Interviewer: The target is a glyoxalase/bleomycin resistance/dioxygenase family protein from Herbidospora: MAHRSRLHAVSIDVPPDVHDRELAFWQGAVGREMPRLSAFPDFHRTTPPGAGISFIMQRLGEGAPGVHVDIHTDDLDAEVARLEGLGAVRETFTDNGWWIMRDPAGLRFCVLEDPPGTFGDDDSTLWE

The starting binder is a nanobody: QWQLVESGGGLVQAGGSLRLSCTASGFTVSKSVMGWYRQTAGNEREWVAFIDVLGGTRYADSVKGRFTISRDNAKNTVYLQMNSLKPEDTAVYYCAAEAILTGEPSHWGQGTPVTVSS

Folding the sequences together gives this model.
Amino acid sequence: MAHRSRLHAVSIDVPPDVHDRELAFWQGAVGREMPRLSAFPDFHRTTPPGAGISFIMQRLGEGAPGVHVDIHTDDLDAEVARLEGLGAVRETFTDNGWWIMRDPAGLRFCVLEDPPGTFGDDDSTLWE
Amino acid sequence: QWQLVESGGGLVQAGGSLRLSCTASGFTVSKSVMGWYRQTAGNEREWVAFIDVLGGTRYADSVKGRFTISRDNAKNTVYLQMNSLKPEDTAVYYCAAEAILTGEPSHWGQGTPVTVSS
């Protein structure tokens, strides 16, 4: 079945002890407030003008600071299978309902499902 | 393609209860963050409650302990049980689906009015 996906966001992932300073830095660096998401309170987000991509900060429970990318799709199973065919592996299905995967080099990225109708020809790729 | 249809609104006395329903077609409610919002005349829509894809719930402070959001996956339906209603709860209530990590709902129902009389 056909489905759509897009490279949606870059996320800065930081543990609690540096989170507030890191948030202040990135708000300054991008020149925009990054409001906290009410439905996802460990996350802050902005969409810089002209970027075509969201910029996110995730509060980790623990661990080292990192960066990852998010892929959004209208069919999670189909997109995960497609990415596995390219050499990615599944790592964790999160409590929030998305996959953490690793690419062939071992870099973590996330695959998230959005409701249908939020993807178009202008902002996503159709896969057959 | 997709639709969200709210029902269950109406007139109720203060202290009473109502259950709102939101049935989806064209997508699966258990794969989205689903929420309820409300709007009074002359004001912006106010978040009331969320249920996430794994069933976790969050509530606005003004409704905690009185309102409960739930989901019936077999019926593709989200509910808002509203107890101990106050006149301040009078509003049009909207069901919404949020694309994950976007900060705003992408899909809205048409709303169901609730009036709480004193």

Where do they meet?

Designer: Numbering sequentially along each chain, without an antibody scheme, the binder's CDR3 covers a hydrophobic target patch of Leu37, Phe40, Phe43, Ile56, Trp98 and Leu112. CDR2 meets the target loops around Ser38 and Asn96, while CDR1 and CDR3 flank target residues Asp114 to Pro116. All structures and binding changes here are computed, with nothing measured at the bench.

Interviewer: The first mutant is S32Y, where a CDR1 serine only grazes target Pro115. Is binding lower or higher?

Designer: Much higher, by prediction, making this the current lead. Tyr32 lies against target Asp114 and Pro115 and hydrogen-bonds to the Asp114 backbone. Binder Ala99 also reaches Pro115, though binder Ile100 loses its backbone hydrogen bond to Asp114. The ring probably fills space that serine leaves empty.

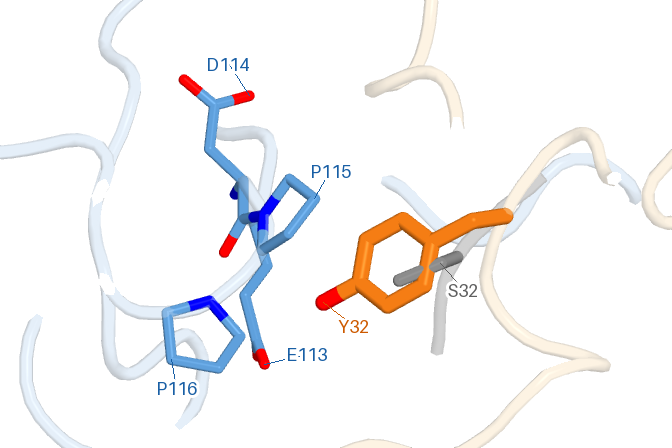
S32Y beside target Glu113 to Pro116, with the old side chain gray, the new one orange and target residues blue. Here and below, any dashes link polar atoms that lie close in one sampled model; the text follows the consensus of the predictions, so the two can differ.

Interviewer: In V33I+I100P+L101F+T102S, binder Val33 starts on target Ala39 and Phe40, Ile100 and Leu101 on the hydrophobic patch, and Thr102 with its backbone bonded to target Arg45. Would this mutant lose grip?

Designer: Yes, its predicted grip loosens greatly, and no reliable binding pose emerges. Proline may distort CDR3, or phenylalanine may crowd the patch, but their effects can't be separated.

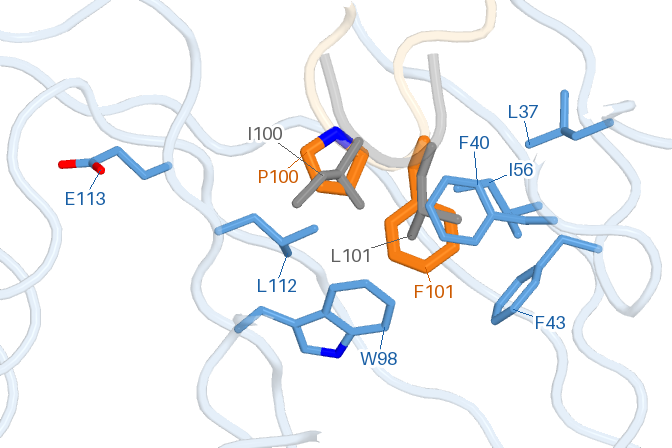
L101F+I100P with target Leu37, Phe40, Phe43, Trp98 and Leu112.

Interviewer: Is Y32R+V53G+R58G+S106R something I'd regret ordering?

Designer: Besides Tyr32, it replaces Val53, which rests on target Asn96, Arg58, which bonds to the target's Ser38 backbone, and Ser106, which brushes target Pro115 and Thr118. You probably would: computed binding is far worse. The binder's placement becomes uncertain, plausibly because several supports go at once.

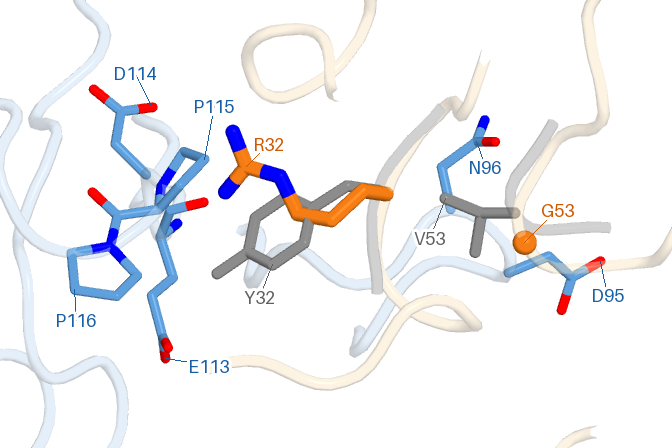
Y32R+V53G laid onto the earlier design's pose, near target Asp95, Asn96, Asp114 and Pro115.

Interviewer: L54Y changes a CDR2 leucine that leans on target Asp95. Does binding fall or rise?

Designer: It is predicted to fall sharply. There is no dependable pose to read contacts from, though an aromatic ring may be too bulky beside this target loop.

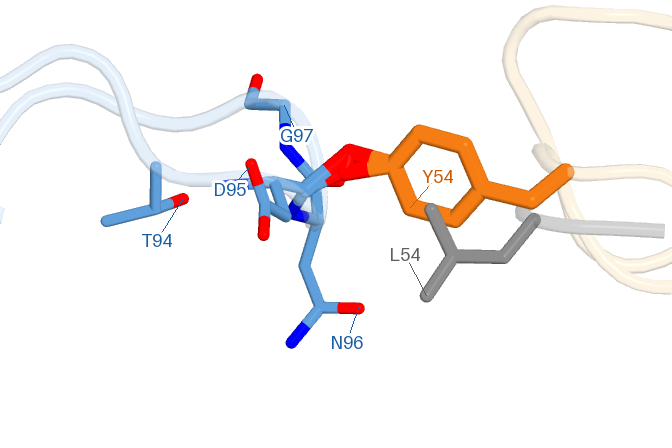
L54Y beside target Thr94, Asp95, Asn96 and Gly97.

Interviewer: With K31V+G103A, Lys31 starts in a salt bridge with target Glu113, and Gly103 just skims target Leu37. Would the hold weaken?

Designer: Yes, the modelled hold is much weaker. Val31 makes no lasting contact, and Ala103 only grazes target Leu37 and Arg45. Neighbouring contacts shift too: binder Glu98 gains target Ala39 and Phe40, while binder Ala99 leaves target Asp114 and Pro115. Losing the charge pair is a likely cause, though it isn't isolated.

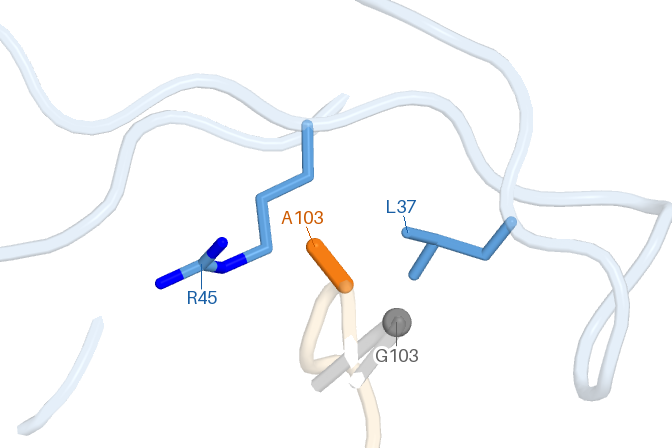
G103A with target Leu37 and Arg45.

Interviewer: Would I regret choosing G26K+L54H+A99E+L101T?

Designer: Gly26 is just within reach of target Pro116, Leu54 touches target Asp95, Ala99 meets target Asp114 and Pro115, and Leu101 sits in the hydrophobic patch. Probably so, as expected binding drops steeply, with no settled pose. Glutamate near a target aspartate could be repelled, and threonine would cover less of the patch.

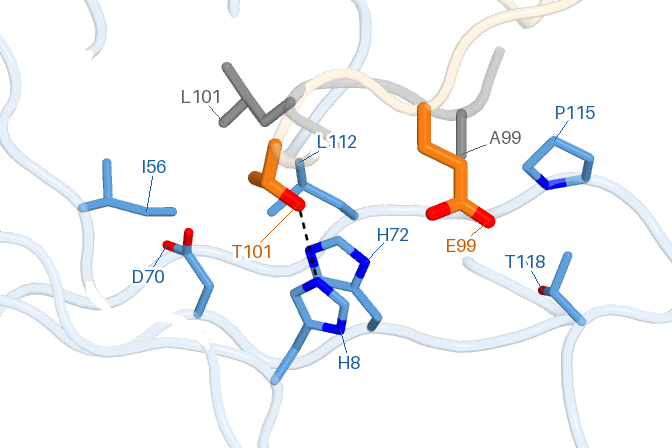
L101T+A99E with target residues including Ile56, Asp70, His72, Leu112 and Pro115.

Interviewer: L54F returns to the leucine against target Asp95. Is binding weaker or stronger?

Designer: Far weaker in the prediction, even though Phe54 touches both Asp95 and Asn96 on the target. The contacts don't explain that. Together with tyrosine, it suggests that aromatic rings suit this position poorly.

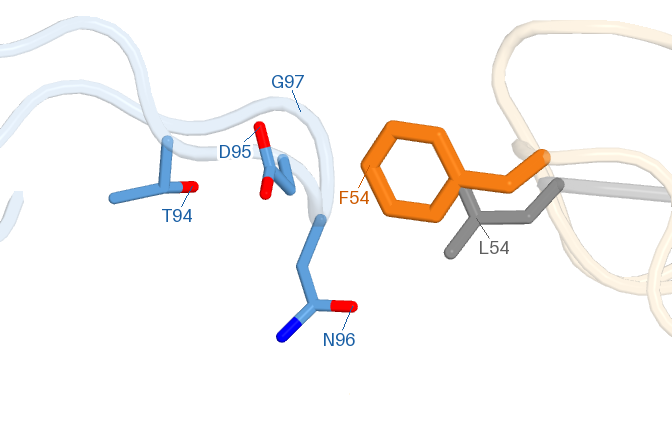
L54F beside target Thr94 to Gly97.

Interviewer: Y32N replaces the ring lying on target Asp114 and Pro115. Would the binder lose grip?

Designer: Yes, its computed grip slackens a great deal. Asn32 hardly reaches target Pro115, much like the original serine. A short polar side chain apparently can't supply tyrosine's reach and packing surface.

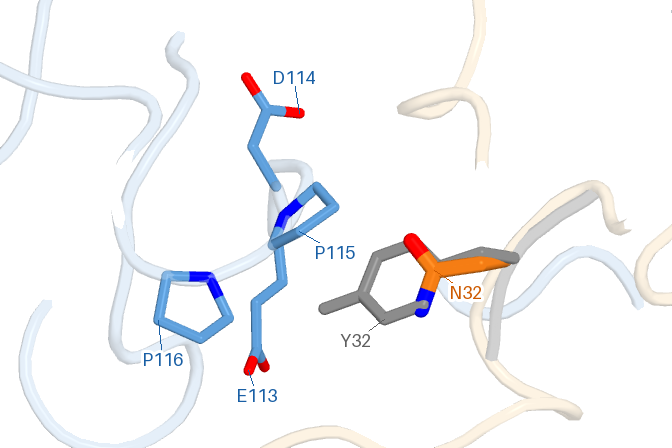
Y32N beside target Glu113, Asp114, Pro115 and Pro116.

Interviewer: S106Q lengthens a CDR3 serine that lightly brushes target Pro115 and Thr118. Would I be sorry I ordered it?

Designer: Probably; predicted binding gets worse, though less drastically than with Y32N. Gln106 settles against target Thr118, so the contacts offer no clear reason for the decline.

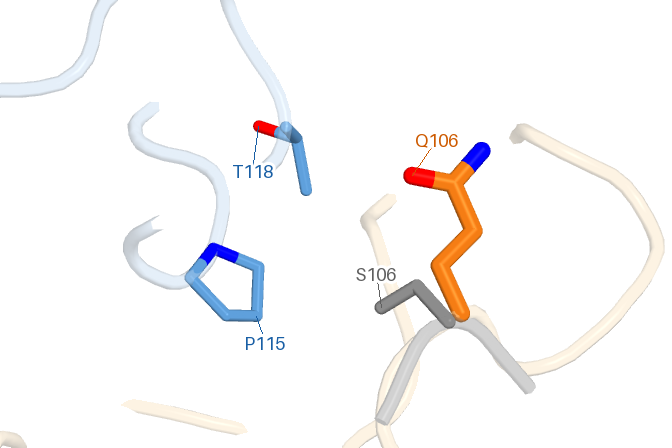
S106Q with target Pro115 and Thr118.

Interviewer: Is binding lower or higher after Y32A+V33I+V53I+R58N?

Designer: On the target, those residues respectively touch Asp114 and Pro115, Ala39 and Phe40, Asn96, and the Ser38 backbone. Modelled binding is far lower, and the complex has no trustworthy arrangement. Given Y32N, removing the tyrosine could be enough, although the other mutations may contribute.

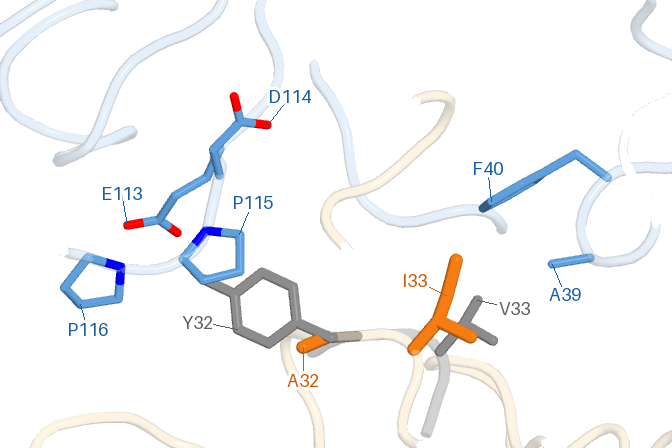
Y32A+V33I with target Ala39, Phe40 and Glu113 to Pro116.

Interviewer: I100A+G103D changes Ile100, which lies on target Phe40, Trp98 and Leu112, and Gly103, at the fringe of target Leu37. Would the grip loosen?

Designer: No, it is predicted to tighten, and this becomes the current lead, with Tyr32 retained. Asp103 forms a salt bridge with target Arg45. Ala100 keeps target Trp98 and Leu112, and its backbone bonds to target Asp114. Binder Tyr32 moves its hydrogen bond to target Glu113, and framework Trp47 meets target Ser38. The new charge pair or an easier fit for CDR3 could be responsible; neither mutation can take the credit alone.

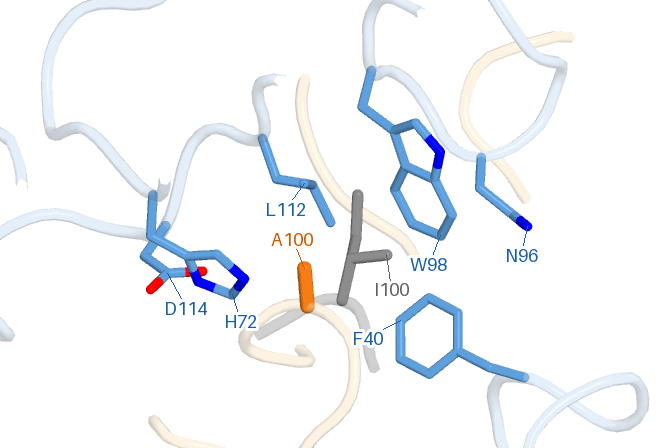
I100A with target Phe40, Trp98, Leu112 and Asp114.

Interviewer: V33R+L54P alters the binder's contacts with target Phe40 and Asp95, respectively. Is that an order I'd regret?

Designer: Probably, since computed binding is much poorer. Arg33 keeps target Phe40 and bonds to the target's Ala39 backbone, and Pro54 still touches target Asp95. Binder Asp103 gains hydrogen bonds to target Ser38, but binder Phe50 and Glu98 lose packing on that loop. Arginine may displace its neighbours, or proline may strain CDR2.

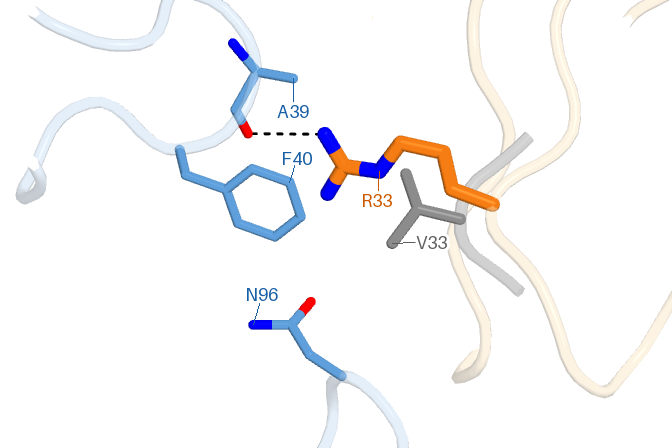
V33R with target Ala39, Phe40 and Asn96.

Interviewer: G26V+K31D changes the glycine skimming target Pro116 and the lysine paired with target Glu113. Does binding go down or up?

Designer: The prediction goes a long way down, leaving the pose unresolved. Aspartate would put a negative charge near the target's glutamate. That fits the mutant containing K31V, although both carry another mutation.

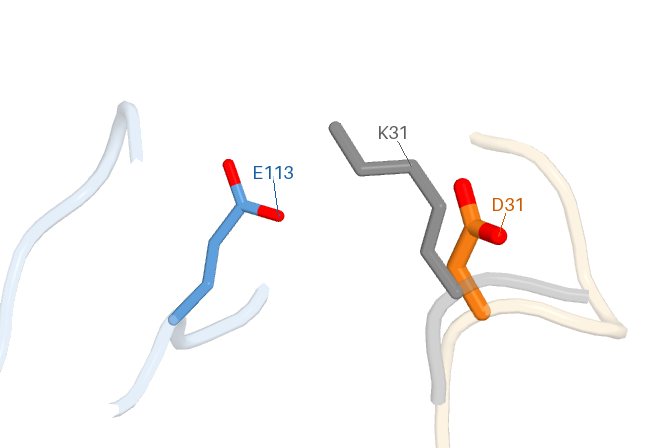
K31D with target Glu113.

Interviewer: Would G26S+Y32L+V33T+L101V lose hold of the target?

Designer: Gly26 borders target Pro116, Tyr32 spans target Glu113 to Pro115, Val33 touches target Phe40, and Leu101 fills the hydrophobic patch while its backbone bonds to target Arg45. Yes, the expected hold is far looser, with no convincing placement. Shrinking both Tyr32 and Leu101 plausibly removes too much packing, even though their replacements are hydrophobic.

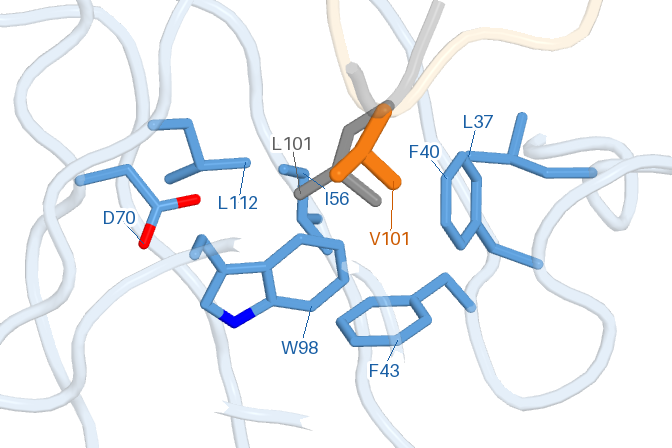
L101V among target Leu37, Phe40, Phe43, Ile56, Trp98 and Leu112.

Interviewer: Would I regret ordering L54G+G56R+R58I+A100S?

Designer: Leu54 touches target Asp95, binder Gly56 has no stable partner, Arg58 meets target Ser38 and Pro41, and Ala100 contacts target Trp98, Leu112 and Asp114. No, predicted binding improves, and all these mutations enter the current lead.

Ser100 gives up target Trp98 but bonds to Asp114 through both side chain and backbone. Ile58 keeps target Pro41, Gly54 scarcely reaches target Asp95, and Arg56 finds no steady contact. Binder Leu101 and Asp103 lose their links to target Arg45, with Asp103 turning to target Leu37 and the Ser38 backbone. The serine hydroxyl and reduced bulk at position 54 may help, but neither is tested alone.

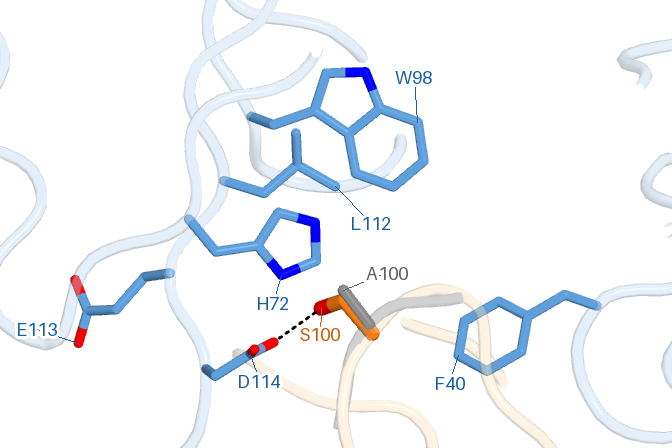
A100S with target Phe40, Trp98, Leu112 and Asp114.

Interviewer: In K31R+V33W+V53T+S100H, the old residues contact target Glu113, Phe40, Asn96, and Leu112 with Asp114, respectively. Is binding lower or higher?

Designer: Much lower, as modelled. Arg31 keeps the salt bridge, Trp33 covers target Ala39 and Phe40, and Thr53 bonds to the target backbone at Asn96 and Gly97. His100 reaches target Phe40, Trp98 and the Glu113 backbone. Serine's side-chain bond to target Asp114 goes, as does binder Glu98's contact with Phe40. With so much gained, the contacts explain little; crowding is possible.

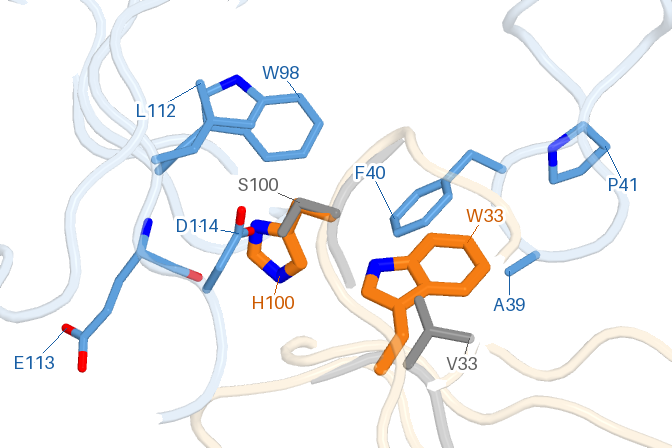
S100H+V33W with target Ala39, Phe40, Trp98 and Leu112 to Asp114.

Interviewer: Which design comes out best overall?

Designer: The one carrying S32Y+L54G+G56R+R58I+I100S+G103D. It has a confidently modelled interface and is predicted to bind far better than the start: QWQLVESGGGLVQAGGSLRLSCTASGFTVSKYVMGWYRQTAGNEREWVAFIDVGGRTIYADSVKGRFTISRDNAKNTVYLQMNSLKPEDTAVYYCAAEASLTDEPSHWGQGTPVTVSS

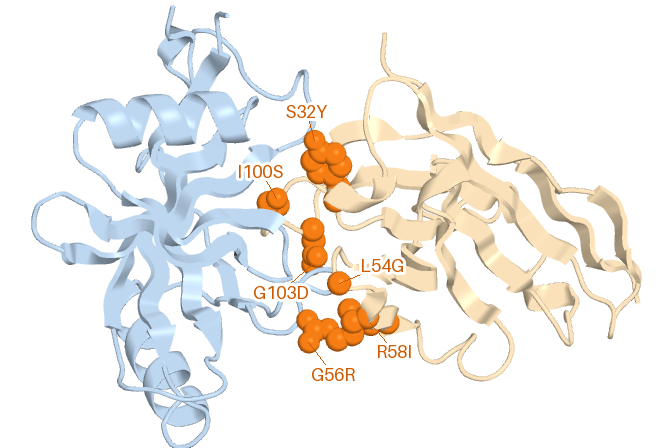
The whole final complex, with the target pale blue, the binder pale orange and side chains that differ from the start as orange spheres.

Interviewer: What does this target want from a binder?

Designer: The predictions most clearly favor tyrosine at binder position 32, lying along target Glu113 to Pro115. Less directly, combined mutations support leucine at 101 in the hydrophobic patch, a positive charge at 31 facing target Glu113, and a compact valine at 33 on target Phe40.

They also favor a small residue at binder position 100, bonded to target Asp114, together with aspartate at 103 near target Ser38 and Arg45. Glycine at 54, arginine at 56 and isoleucine at 58 are supported only as part of a group.

On the binder, they argue against aromatic rings at 54, short side chains at 32, glutamine at 106, and combinations that put bulky residues at 33. Added contacts alone are a poor guide here, since several mutants gain them while predicted binding falls.